Researcher: How does a small helical binder hold a surface where greasy side chains lie among lysines and arginines? The target is a bacterial 4Fe-4S ferredoxin-type domain-containing protein.

Target sequence: MDDIYKQLAKHLDDLPGGFPSTESGVELRILRRLFTLEEAALALSLTLLPEEPAHVARRIHLPEEETARRLEEMAKKGLIYRIQPKDSAPRYLAWQFAIGIWEFHVNSLDRGLVEDMAEYIPLLLNIETWKKAPQLRTIPVSQSIPVEHKVMSYESAESLVRSHRRILVAPCICRREKRLAGEGCDRPEESCLVFGQGTDYYLRNGLGRLIDQEEALNILKEADRAGLVLSPSNSQVVSNICCCCGCCCGVLRTMKTHPEPAKIISSPFRVSVQDDLCDGCGICLDRCQMEALSMIDGLVAADLSRCIGCGLCVSTCPTKALSLERKPSSEQPDVPETMMKSYLKLARARGKLKPTRLLRMWMRSRL

Starting minibinder: MSKEEAEELKKEVEEFMKAKNYSPEVVREVEKLLDRLADSDDPDDIIMDVFFILVKNSGDDLYSFGYLNGFDN

Modeller: It has to cover nonpolar patches while accommodating the charges beside them. All structures and changes in binding here are predictions, not measurements.

Researcher: The first trial is M48V, in the binder's third helix. What happens?

Modeller: The modelled interface improves greatly. Methionine reaches the target's L344, L353, P355 and L358, whereas valine keeps only L344, and binder L9 picks up target T356. A shorter side chain may let the helix settle better, but the contacts alone don't explain the gain. M48V is carried forward.

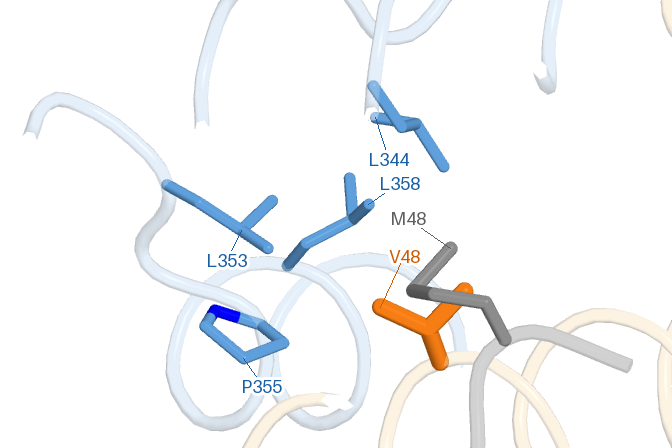
M48V beside target L344, L353, P355 and L358, with the old side chain gray, the new one orange and target residues blue. Dashes in these pictures mark polar contacts in a single prediction; the text follows the consensus of the predictions, so the two can differ.

Researcher: What about N69L, in the fourth helix?

Modeller: Predicted affinity is much lower than for the best design so far. Both side chains only graze target V237 and T338, and binder L9 loses T356. Leucine may give up a polar group without finding a pocket in return. N69 stays.

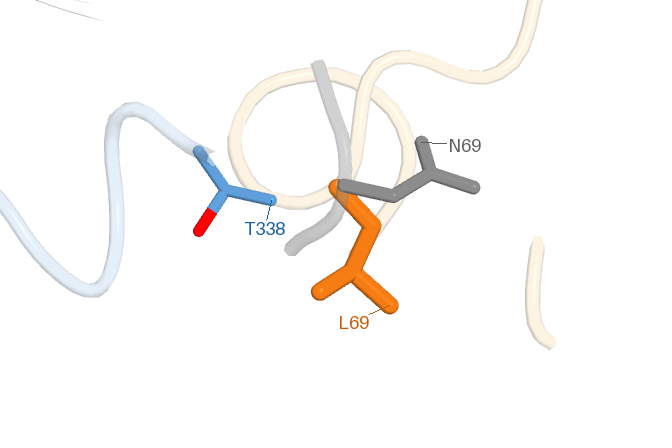
N69L near target T338.

Researcher: Next comes D45R/F52L/L62V/L68V, spanning the third and fourth helices.

Modeller: The set is predicted to be helpful, and is kept. Binder V68 meets target W95, M339 and Y343, where leucine only brushed M340. V62 adds the target's I83 and R91 to P50, while L52 keeps K341 and L344 but releases M340. R45 gives up the salt bridge to target R348. Better nonpolar fit may outweigh that loss, though no single mutation can take the credit.

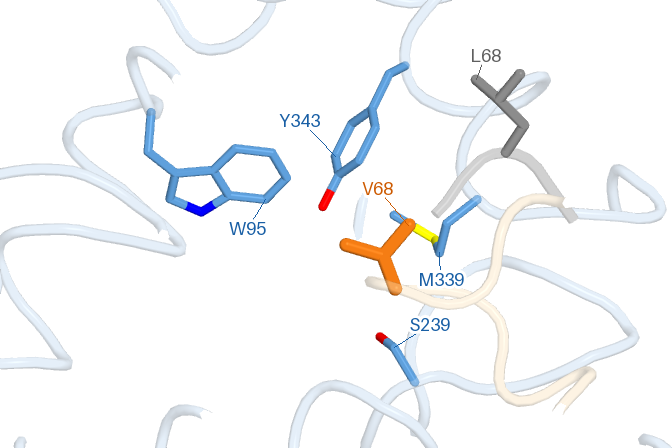
L68V with target W95, S239, M339 and Y343, the old binder overlaid on the new pose.

Researcher: And N69L on this new background?

Modeller: The modelled interface deteriorates sharply. Asparagine lightly touches target V237, V238, T338 and M339, but leucine finds no stable partner. The binder moves, breaking salt bridges from its D42 and D60 to target R348 and R91. Even a lightly engaged polar residue may help set the pose, and N69 remains.

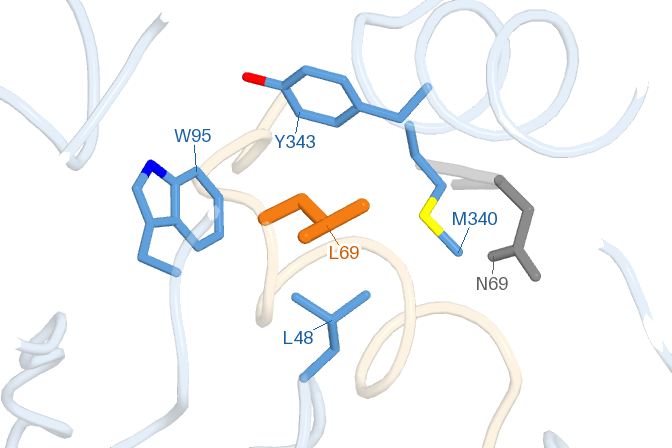
N69L with target L48, W95, M340 and Y343, the old binder overlaid on the new pose.

Researcher: How does A19M/L52N fare, in the first and third helices?

Modeller: It is predicted to be very harmful, and is dropped. Binder M19 makes firmer contact with target L367, but N52 loses K341 and L344, and the binder changes position. A short amide probably cannot replace leucine against those hydrocarbon surfaces, although the two mutations aren't separated.

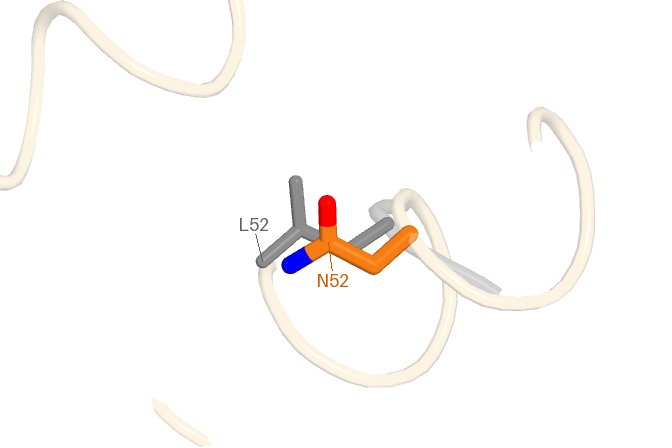
L52N, with the old binder overlaid on the new pose and no target residue near enough to draw.

Researcher: What does D44S do, in the third helix?

Modeller: It is predicted to be harmless, with no real gain. Aspartate rests against target P355, and serine just skims it. Proline offers no charge to pair with, which may be why the acid is dispensable. The design keeps D44.

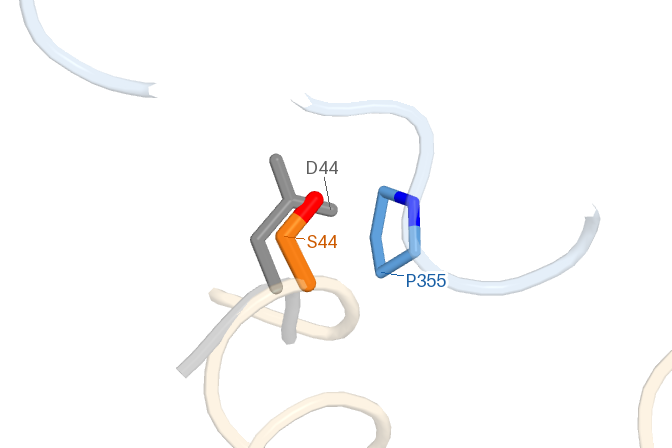
D44S beside target P355.

Researcher: Then L9Y/V13W, both in the first helix?

Modeller: Predicted affinity is far lower, so neither is adopted. Binder L9 lies against target T356 and R360, and V13 against M363. With the aromatic pair, the binder cannot be placed reliably, so the new contacts are unknown. Crowding between the helices is plausible but unproven.

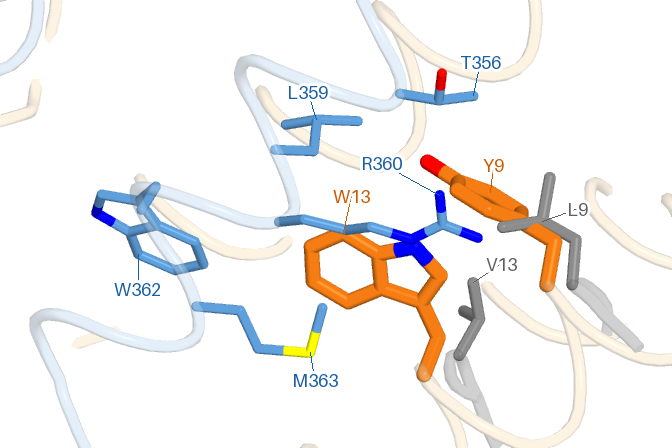
L9Y/V13W with target T356, L359, R360, W362 and M363.

Researcher: And I47V/F51K, in the third helix?

Modeller: The modelled interface deteriorates badly, and the pair is discarded. Binder V47 retains isoleucine's partners, target P355, T356 and L359. F51 covers target L358, L359 and W362, but lysine keeps only L359, and the binder is displaced. Putting a charge in place of a ring on this greasy patch is the likelier cause.

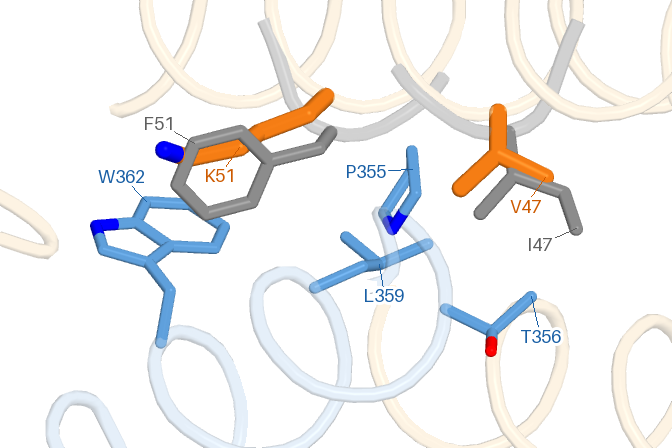
I47V/F51K with target P355, T356, L359 and W362, the old binder overlaid on the new pose.

Researcher: What about F16Q/L52Y?

Modeller: Predicted affinity is essentially unchanged. In the binder's first helix, F16 spans target W362, M363, R366 and L367, while glutamine holds only M363. Meanwhile, Y52 hydrogen-bonds to target E337 and T338 and lies against M340 and K341. A loss and a gain may cancel. Neither mutation is carried forward.

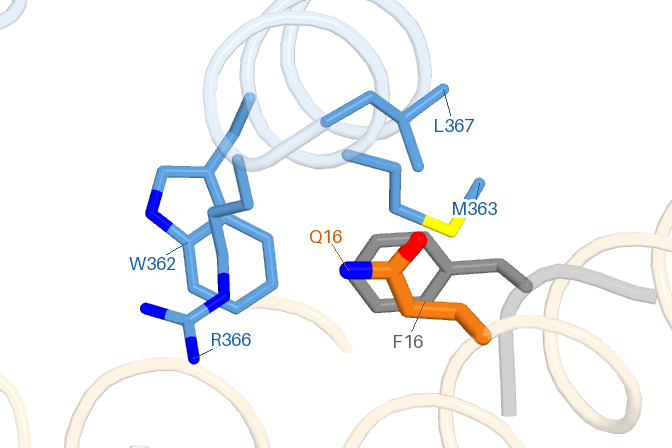
F16Q with target W362, M363, R366 and L367.

Researcher: Next is D60Y, in the fourth helix.

Modeller: That is predicted to be harmful. Aspartate forms salt bridges with target R91 and R366, whereas tyrosine makes no lasting contact, and binder V62 leaves target P50 and I83. The ring apparently offers nothing to replace those charge pairs, so it is not kept.

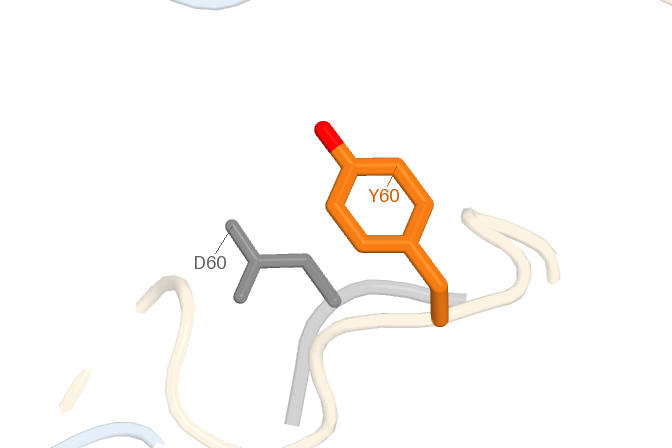
D60Y, with the old binder overlaid on the new pose and no target residue within drawing range.

Researcher: How about F16H/V48A?

Modeller: The modelled interface deteriorates greatly, and both are set aside. Binder H16 keeps target M363 and R366 but loses W362 and L367. A48 sits on target P355, without valine's light touches on L344 and L353. Thinner nonpolar cover at both places may be responsible, but since glutamine at 16 was tolerated alongside Y52, losing the phenylalanine need not be the whole cause.

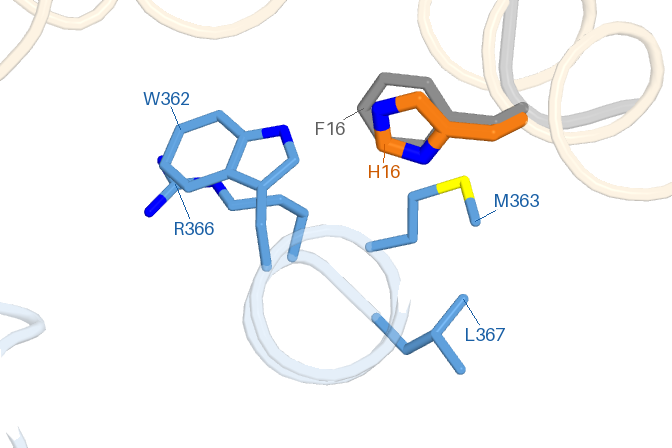
F16H with target W362, M363, R366 and L367.

Researcher: And D60A/S64W, both in the fourth helix?

Modeller: Predicted affinity is higher, and both join the best design so far. Serine had no regular partner, but W64 nestles against the target's L48, L49, P50, I83 and M340. Binder A60 surrenders its salt bridges and V62 loses its contacts, while D61 now pairs with target R366 and hydrogen-bonds to W362. The broad indole probably pays for those losses by filling a nonpolar pocket, though it is never tried alone.

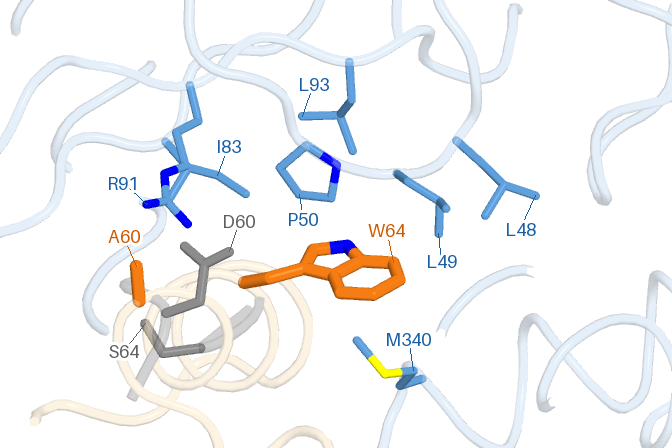
D60A/S64W with target L48, L49, P50, I83, R91, L93 and M340, the old binder overlaid on the new pose.

Researcher: What follows from I47V/V62L/Y63D/N69T?

Modeller: The combination is predicted to be strongly harmful, and is left behind. Binder V47 keeps the same partners, and position 62 is out of contact either way. D63 loses tyrosine's hold on target P85 and K86, including a hydrogen bond to the K86 backbone. T69 touches target M340 but lacks asparagine's hydrogen bonds to the M339 and M340 backbone. The binder repositions, plausibly because these fourth-helix anchors are gone.

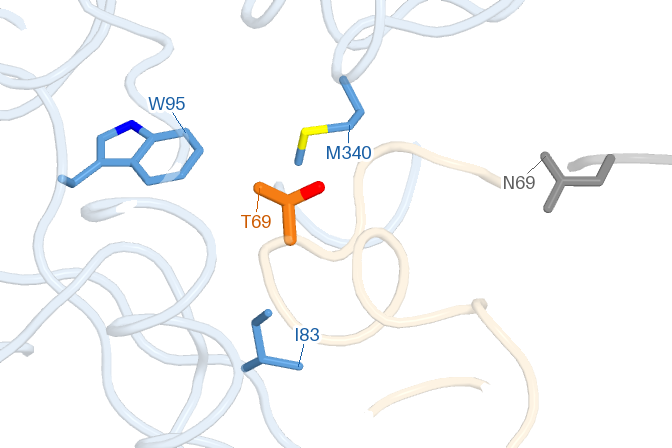
N69T with target I83, W95 and M340, the old binder overlaid on the new pose.

Researcher: And E12Q/F16L/D49F/D72N?

Modeller: Predicted affinity is much lower, so none is retained. Binder Q12 trades a salt bridge with target R360 for a hydrogen bond, L16 loses target R366, and F49 abandons the salt bridge to K341. In the binder's tail, N72 loses aspartate's contacts with target H164, R165 and R166, and the whole binder sits differently. Removing acids that face basic residues is a reasonable explanation, but the individual costs are unknown.

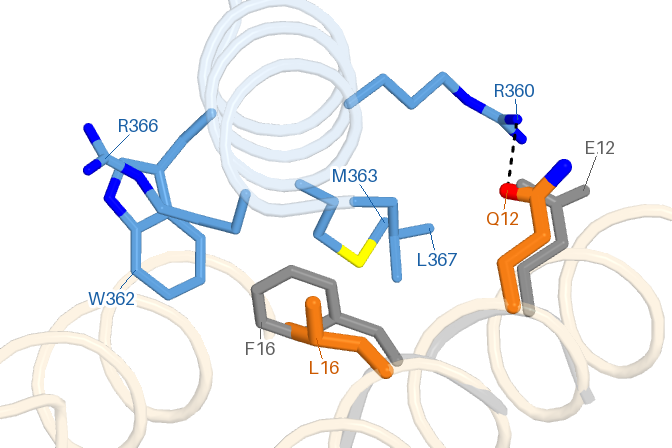
E12Q/F16L with target R360, W362, M363, R366 and L367, the old binder overlaid on the new pose.

Researcher: What does D72E do?

Modeller: The modelled interface holds steady. Like aspartate, glutamate lies against target H164 and R165 and hydrogen-bonds to the backbone of R165 and R166. The tail seems flexible enough to absorb the extra length. D72 stays.

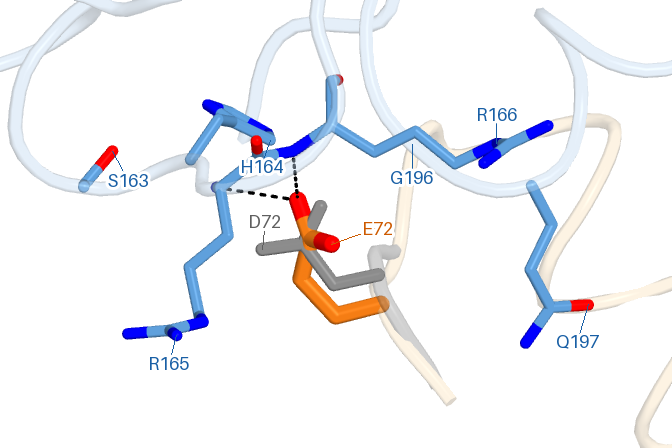
D72E with target S163, H164, R165, R166, G196 and Q197.

Researcher: Which design is best overall?

Modeller: The one carrying D45R/M48V/F52L/D60A/L62V/S64W/L68V. Its predicted affinity is far higher than the starting design's, and its interface is modelled with confidence.

Final sequence: MSKEEAEELKKEVEEFMKAKNYSPEVVREVEKLLDRLADSDDPDRIIVDVFLILVKNSGADVYWFGYVNGFDN

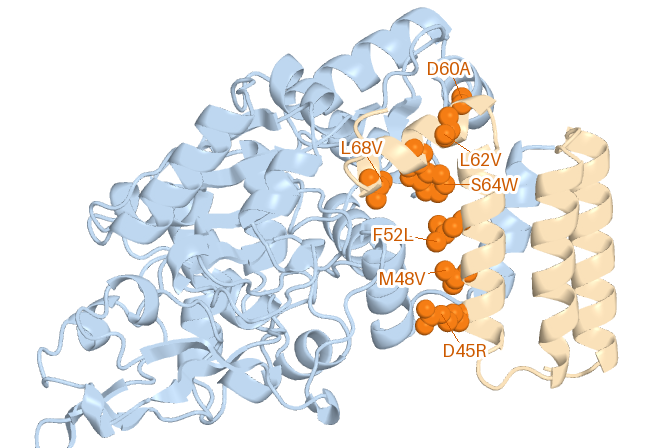
The final complex, with the target pale blue, the binder pale orange and side chains changed from the start as orange spheres.

Researcher: So what does this target want from a binder?

Modeller: The predictions favor nonpolar cover of the target stretch from P355 to L367, supplied by binder L9, V13, F16, I47 and F51, with valine rather than methionine at 48. They favor leucine at binder 52 against target L344, though tyrosine can serve, tryptophan at 64 in the pocket by target P50 and I83, and valine at 68 by target W95 and Y343.

Around that core, they favor binder Y63 and N69 bonding to the target backbone, either acid at 72, and acids at 12, 49 and 61 facing target R360, K341 and R366.

They argue against leucine at binder 69 and tyrosine at 60. From combined mutations, and so less certainly, they also discourage paired aromatics at 9 and 13, lysine at 51, asparagine at 52, and stripping away several acids that meet the target's basic residues.